Designing an antibody Fv against a HigA antidote protein

How does an antibody grip a surface where small hydrophobic and aromatic side chains lie among charges and exposed backbone? It has to cover the nonpolar parts without stranding the polar ones. Our target, a HigA family addiction module antidote protein from Pseudomonadota, poses this problem across its helices and adjoining loops. Every structure and binding outcome here is computed, not measured.

Target sequence: MTAAAHHPGGVLAQRLEAVGVSPTELARQLGVPANRVTQIINGKRGVTGDSALRFAHWFGDAPEFWMNLQSRYDLELAEAESGRAIRSLPTGPAVRGHKPNRHVKST

Starting design: VH: QVQLVQSGAEVKKPGASVKVSCKAFGYTFTNYVIHWVRQAPGQGLEWVGWIRFKNGKTRYAQKFQGRVTMTRDTSISTAYMELSRLRSDDTAVYYCARLDLEKDPALDSWGQGTMVTVSS VL: DIQMTQSPSSVSASVGDRVTIACQASQYTGFSLNWYQQRPGKAPQLLIYKASKLQSGVPSRFSGSGSGTDFTLTINSLQPEDFATYYCQQLRNGQVTFGGGTKLEIK

Here is the predicted structure of the unmutated complex.
């Protein structure tokens, strides 16, 4: 499994296949350079907030959909690269005061 | 869960048109694609086309170009397929099915089917 | 045009048997292949998506495998309710193609 297999660009490519729109045509409709879209699809470029808003608008998503995909990818990549080393580091002192309280004014 | 409920069976003469409806229940959204798939008696599944619910954009199988029109009404969560200049070999069960653009692309919910019979 | 060739066209098997159904695409498709089950008189239901992922509620005796052009559906330990016709399906460039179907008859 390569990093590109979990990249948000994979989701973008699958959606474009589903609706029969080329990456170049999407770029034209979004008002961005074609390589911005193709680099995201190829896993060479991350999804920024600007790209996320444009994709969400075009597809009718919640704006957070694309940012959540990117965040998951970033954590997966970091875990694969550094996870073992990071887990051997010390943890900080306990943080006092703020725990979720399931009976306090939640909706 | 989304339920797709289709209009009732139709009996038509050759040369007529038929319009089948497909109403989505249980979730109000516009971010999916409604596919139409037909099945002649004793035969396999044949794709007719799709409509994007959000923007009304369509794609039709080449076989149906010029005879099929797909529309939708977002205010009542309903998609329509109209097939014109009917022939006896258009006799089939017509299914609508949903592709949710927020998930992996698959037809994950199907209507119950609408039998369209074309006979003199 | 993508052609989908499904084999066998029909199969008879006993309860408890293992059955494998093949689907071959005329062009490379990666993992973009879905399987549907259609019981007599009923609408099709999604069984497997993205070649190998089980749809929610599908028993674990079903599995899918393959990539590129060659895919299989396997049913381990057949049950009486598995009597049905099975279809593979491809989506590419906004177009859908179904295989010809495999009718599974339980002895």
């Amino acid at each position: 499994m390569t990093a590109a297999a979990h990249h948000p660009g994979g989701v973008l490519a699958q959606r474009l296949e589903a609706v029969g729109v080329s990456p170049t045509e999407l770029a034209r409709q979004l008002g961005v350079p074609a390589n911005r879209v193709t680099q995201i699809i190829n896993g060479k470029r991350g999804v920024t907030g600007d790209s996320a808003l444009r994709f969400a608008h075009w597809f009718g998503d919640a704006p957070e959909f694309w940012m959540n995909l990117q965040s998951r990818y970033d954590l997966e990549l970091a875990e694969a690269e550094s996870g073992r080393a990071i887990r051997s580091l010390p943890t900080g002192p306990a943080v006092r005061g703020h725990k979720p309280n399931r009976h306090v004014k939640s909706t | 869960q989304v339920q797709l409920v289709q209009s009732g069976a139709e009996v038509k003469k050759p040369g007529a048109s038929v319009k089948v409806s497909c109403k989505a229940f249980g979730y109000t959204f516009t971010n999916y694609v409604i596919h139409w798939v037909r099945q002649a008696p004793g035969q396999g599944l044949e794709w007719v086309g799709w409509i994007r619910f959000k923007n009304g954009k369509t794609r039709y199988a080449q076989k149906f170009q010029g005879r099929v029109t797909m529309t939708r009404d977002t205010s009542i969560s309903t998609a329509y397929m109209e097939l014109s200049r009917l022939r006896s070999d258009d006799t089939a069960v017509y299914y609508c099915a949903r592709l949710d653009l927020e998930k992996d692309p698959a037809l994950d919910s199907w209507g119950q089917g609408t039998m369209v019979t074309v006979s003199s | 045009d993508i052609q989908m060739t499904q084999s066998p066209s029909s199969v008879s098997a006993s309860v408890g048997d293992r059955v494998t159904i093949a689907c071959q695409a005329s062009q490379y498709t990666g993992f973009s292949l879905n399987w549907y089950q259609q019981r007599p008189g009923k609408a099709p239901q999604l069984l497997i998506y993205k070649a190998s992922k089980l749809q929610s509620g599908v028993p674990s005796r079903f599995s899918g495998s393959g990539s590129g052009t060659d895919f299989t559906l396997t049913i381990n330990s057949l049950q009486p309710e598995d009597f049905a016709t099975y279809y593979c399906q491809q989506l590419r460039n906004g177009q859908v193609t179904f295989g010809g179907g495999t009718k599974l008859e339980i002895k």

Numbering is sequential along each chain. Binder residues are marked VH or VL, and unmarked residues are the target's. At the start, VH W50 and VH L101 lie against V19, VH L99 and VL L91 against A18, and the VL loops hydrogen bond to Q14 and E17. Each candidate is made from the working design, the best so far, and replaces it only by ranking higher.

What happens with VH L101V + VH D104E? The candidate ranks far lower. The leucine touched V19 and hydrogen bonded through its backbone to R15, while the aspartate grazed Q14. The variant cannot be placed reliably, so no new contacts explain the drop.

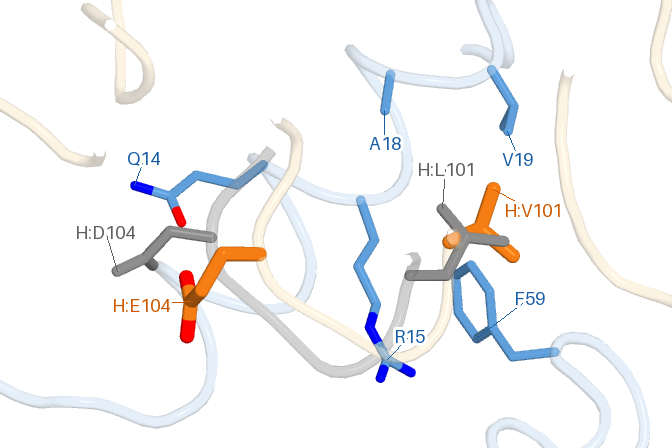
VH L101V + VH D104E near Q14, R15 and V19, with old side chains gray, new ones orange and target residues blue. Only one of the repeated predictions is pictured each time, with dashes for its possible hydrogen bonds; the text follows the consensus of the predictions, so the two can differ.

How about VH T30N + VL N93K? It is predicted to bind better and becomes the working design. VH 30 makes no steady contact either way, and VL 93 keeps its backbone hydrogen bond to E17. VH E102 now meets F65, but the edited positions offer no clear explanation.

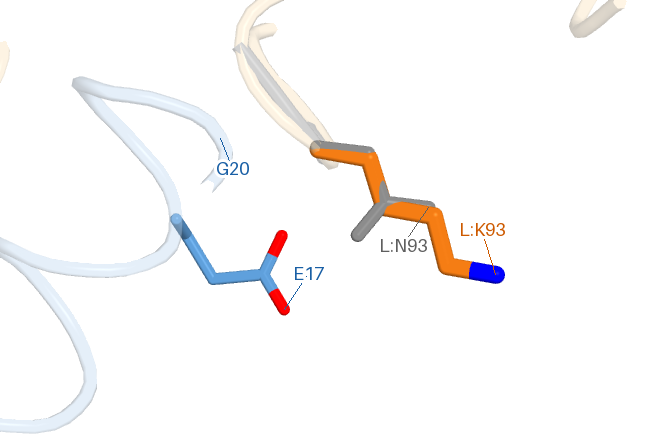
VL N93K beside E17 and G20.

What would you expect of VH L99V + VH E102Q? The modelled interaction gets weaker. Glutamine replaces a like-charge encounter with D61 by a hydrogen bond, but the shorter valine leaves A18, and VH D104 and VL K50 lose their bonds to Q14. These losses may outweigh the gains, which include new bonds to target backbone.

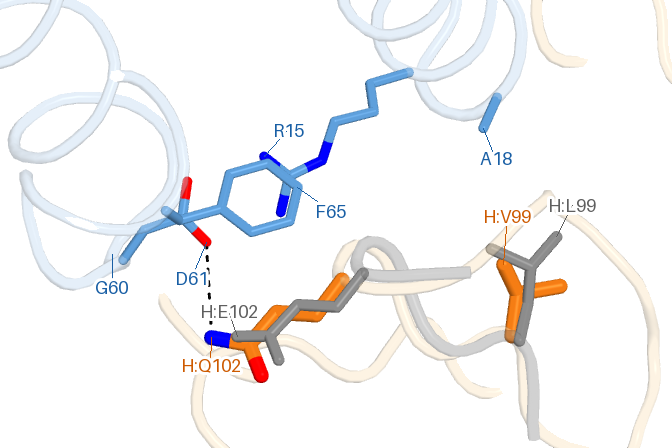
VH L99V + VH E102Q with A18, D61 and F65.

Where does VH N31T + VH V33L land? It ranks higher, and both edits carry forward. Threonine rests against D61, giving up asparagine's hydrogen bonds to D61 and the F59 backbone. Leucine reaches A18 and V19, where valine only brushed V19, and VH R52 gains a bond to the W58 backbone. Better hydrophobic coverage may contribute, though neither edit is tested alone.

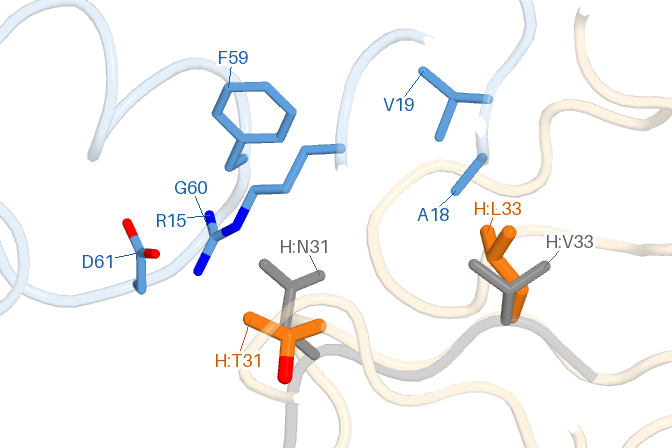
VH N31T + VH V33L with A18, V19, F59 and D61.

And VH R52T + VL R92K? This pair is predicted to bind more weakly. VH R52 lay against W58 and F59 and bonded to their backbones, whereas threonine makes no lasting contact. VL 92 skims E17 before and after, so uncovering the aromatic pair seems the likelier cause.

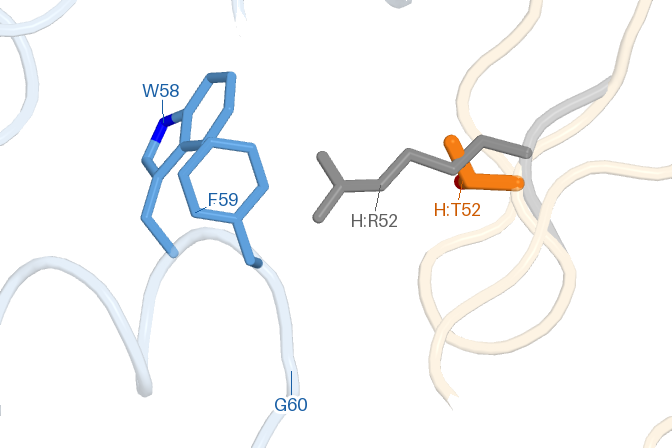
VH R52T beside W58, F59 and G60.

What does VH L101H + VL R92Y do? It is far less likely to bind, by the model. The leucine sat against R15 and V19, and the arginine hardly reached E17. Polar histidine may suit the leucine's spot poorly, but with no dependable pose for the variant, that remains a guess.

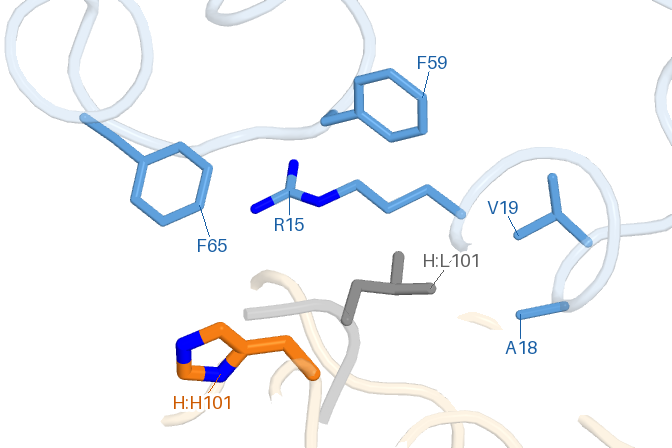
VH L101H laid onto the working design's pose, near R15, V19 and F59.

How does VH R52L + VH E102I fare? It ranks lower. Isoleucine removes the negative charge beside D61, contacts R15 and D61, and makes a backbone hydrogen bond to R15. Leucine, however, replaces none of arginine's contacts with W58 and F59 here, and neighbouring contacts with G60 and D61 vanish, which plausibly costs more.

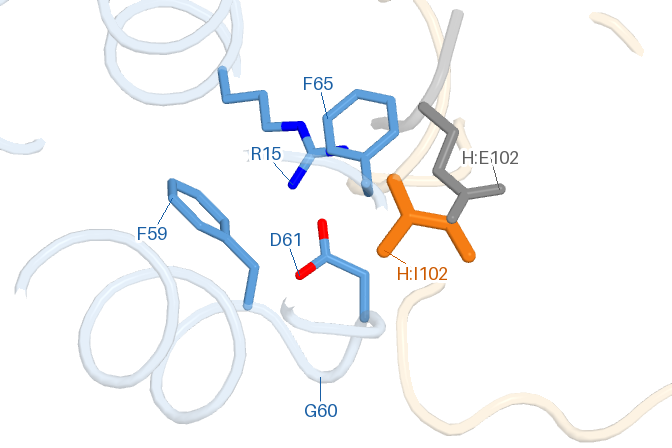
VH E102I among R15, D61 and F65.

What comes of VH N30R + VH K54I? Predicted binding is about unchanged, so the working design stays. Arginine adds a hydrogen bond to the G60 backbone, while isoleucine only grazes G60, where lysine lay against both F59 and G60. Gain and loss may cancel.

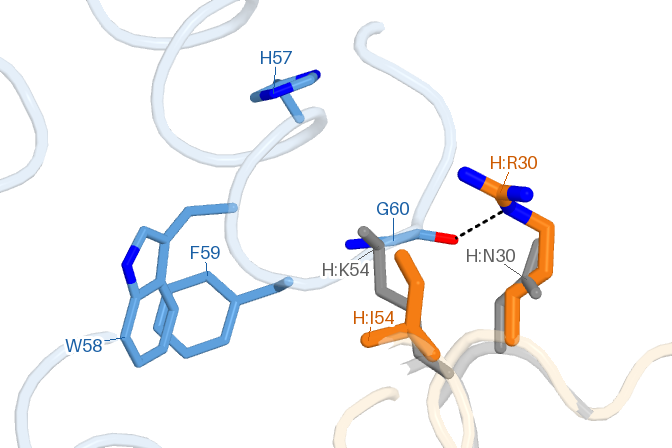
VH N30R + VH K54I near F59 and G60.

What about VH R52L + VH K57M? The modelled interaction gets stronger, and both edits are kept. Arginine's backbone bonds go, but this time leucine settles on F59, and methionine reaches W58 where lysine had no steady contact. VH N55 now bonds to the W58 backbone and VH T31 to D61. Arginine thus seems replaceable when other residues cover the aromatic pair and satisfy its backbone.

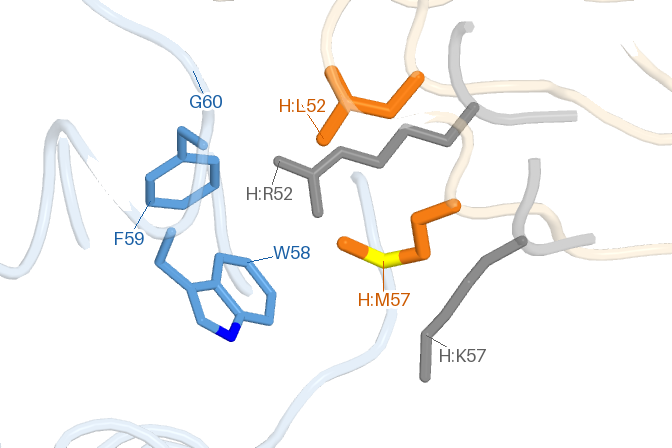
VH R52L + VH K57M beside W58 and F59.

Where would you place VH E102L + VL L91A? It is predicted to bind far worse. The new leucine touches D61 without charge repulsion but loses F65, while alanine falls short of A18. VH L52 also leaves F59, and VH T31 loses its bond to D61. Again a shortened side chain at A18 accompanies a drop, though both cases also change VH E102.

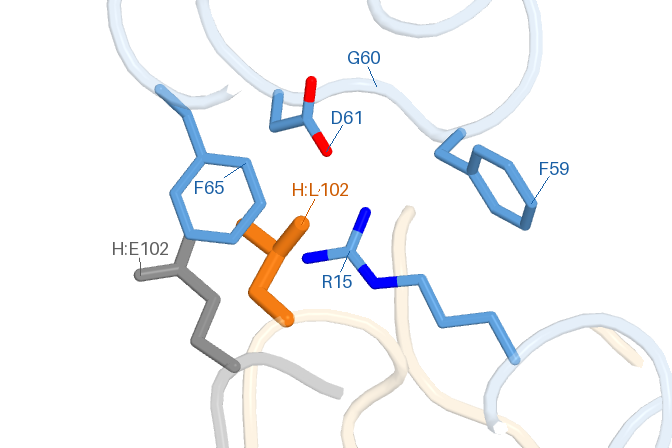
VH E102L with R15, D61 and F65.

What follows from VH K103G + VH P105F? It is predicted to bind more tightly and takes over as the working design. Lysine and proline each just brushed Q14. Glycine makes no steady contact, but phenylalanine spreads across Q14, R15 and A18. A broad ring against the helix probably helps, even though VH L33 loosens from V19.

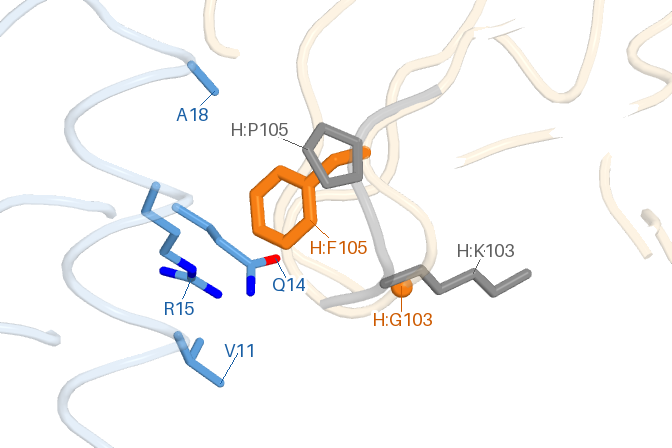
VH K103G + VH P105F near Q14, R15 and A18.

What if VH T31N + VH L33V restores two starting residues? The candidate ranks about level and is not adopted. Asparagine keeps the hydrogen bond to D61 and adds one to the F59 backbone, valine loses leucine's faint touch on A18 and V19, and VH L52 leaves F59. By now, VH L33 may have little to contribute.

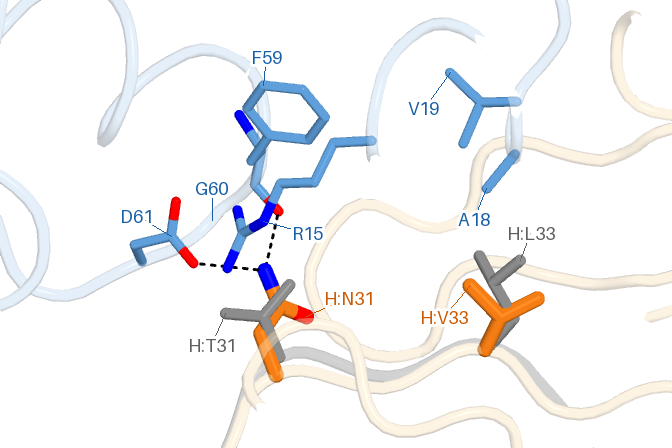
VH T31N + VH L33V with A18, V19, F59 and D61.

How does VH F105H + VL F31S compare? It is less likely to bind, by the model. Histidine keeps Q14 but loses R15 and A18, serine gives up the VL ring's contacts with Q14 and E17, and VL K50 loses its bond to Q14. Both edits uncover the helix, so either could be responsible.

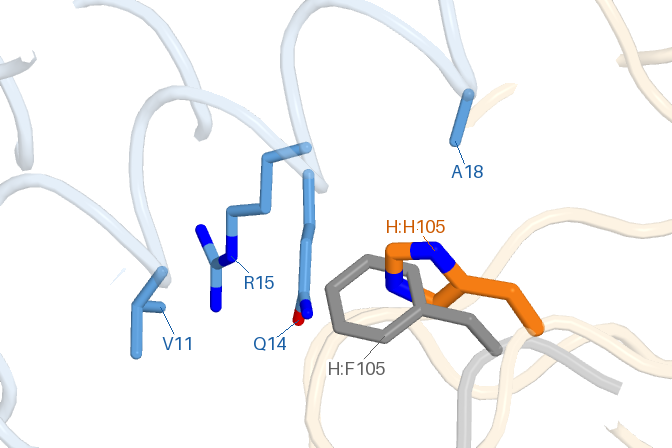
VH F105H beside Q14, R15 and A18.

What do you make of VH K54N + VL R92K? The modelled interaction holds about steady, and the working design stands. Asparagine stays against G60 and adds a bond to its backbone, while VL 92 remains at the fringe of E17. An extra hydrogen bond need not pay, perhaps because it displaces one to water.

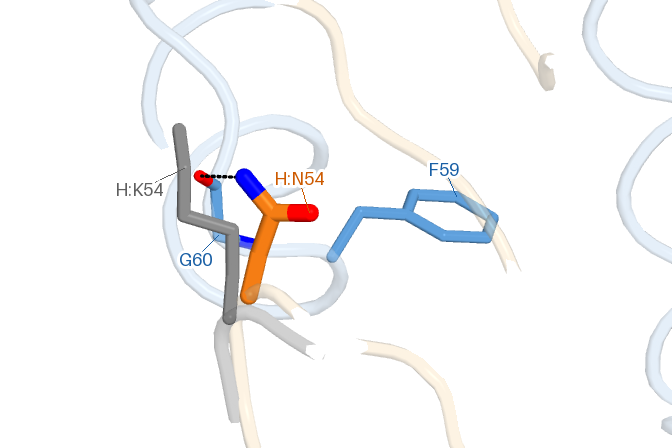
VH K54N near F59 and G60.

And what of VH F105M + VL G94D? It ranks far lower. Methionine retains Q14 and A18 but not R15. Aspartate loses glycine's backbone-to-backbone bond with E17 and sits against V19 and G20, while VH R59 loses its hold on G20. A charged side chain may crowd this spot, though the two effects cannot be separated.

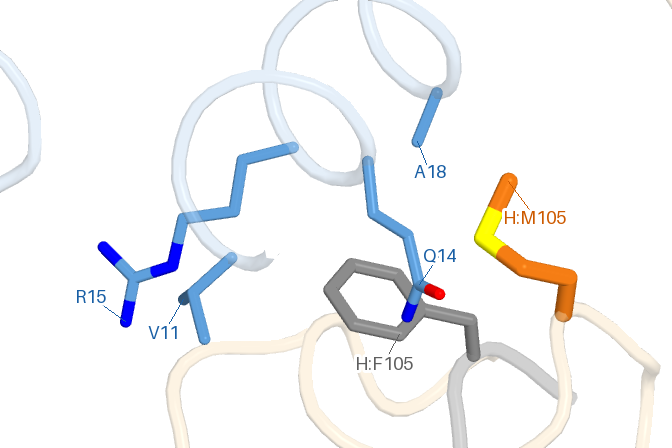
VH F105M beside Q14, R15 and A18.

The best design overall carries VH T30N + N31T + V33L + R52L + K57M + K103G + P105F and VL N93K. It ranks far higher than the start, and its interface is confidently predicted.

Final design: VH: QVQLVQSGAEVKKPGASVKVSCKAFGYTFNTYLIHWVRQAPGQGLEWVGWILFKNGMTRYAQKFQGRVTMTRDTSISTAYMELSRLRSDDTAVYYCARLDLEGDFALDSWGQGTMVTVSS VL: DIQMTQSPSSVSASVGDRVTIACQASQYTGFSLNWYQQRPGKAPQLLIYKASKLQSGVPSRFSGSGSGTDFTLTINSLQPEDFATYYCQQLRKGQVTFGGGTKLEIK

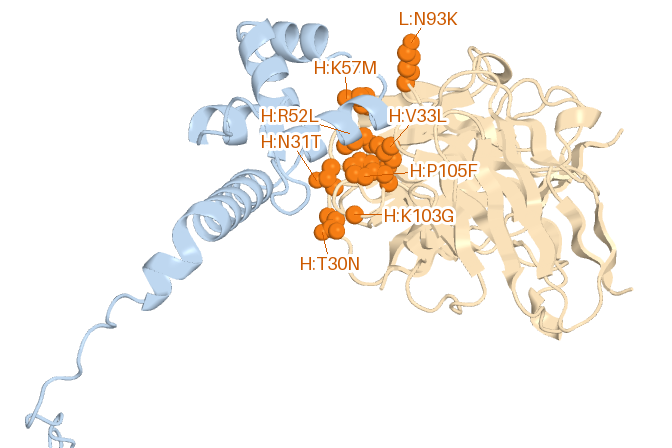
The final complex, with the target pale blue, the binder pale orange and changed side chains as orange spheres.

So what does this target want? The predictions favor broad nonpolar cover on the helix from Q14 to V19: phenylalanine at VH 105 and VL 31, leucine at VH 101 and VL 91, and tryptophan at VH 50. They favor covering W58 and F59 too, here with methionine at VH 57 and leucine at VH 52. Hydrogen bonds surround these patches, from VH T31 to D61, VH N55 and VH R59 to target backbone, VL K50 to Q14, and the backbone of VL K93 and VL G94 to E17.

With the caution that edits came in pairs, the predictions argue against shortening the leucines near A18 and V19, replacing the phenylalanines on the helix, or putting aspartate at VL 94. Removing the charge of VH E102 never comes with a higher rank, and extra bonds to the G60 backbone bring no clear predicted gain.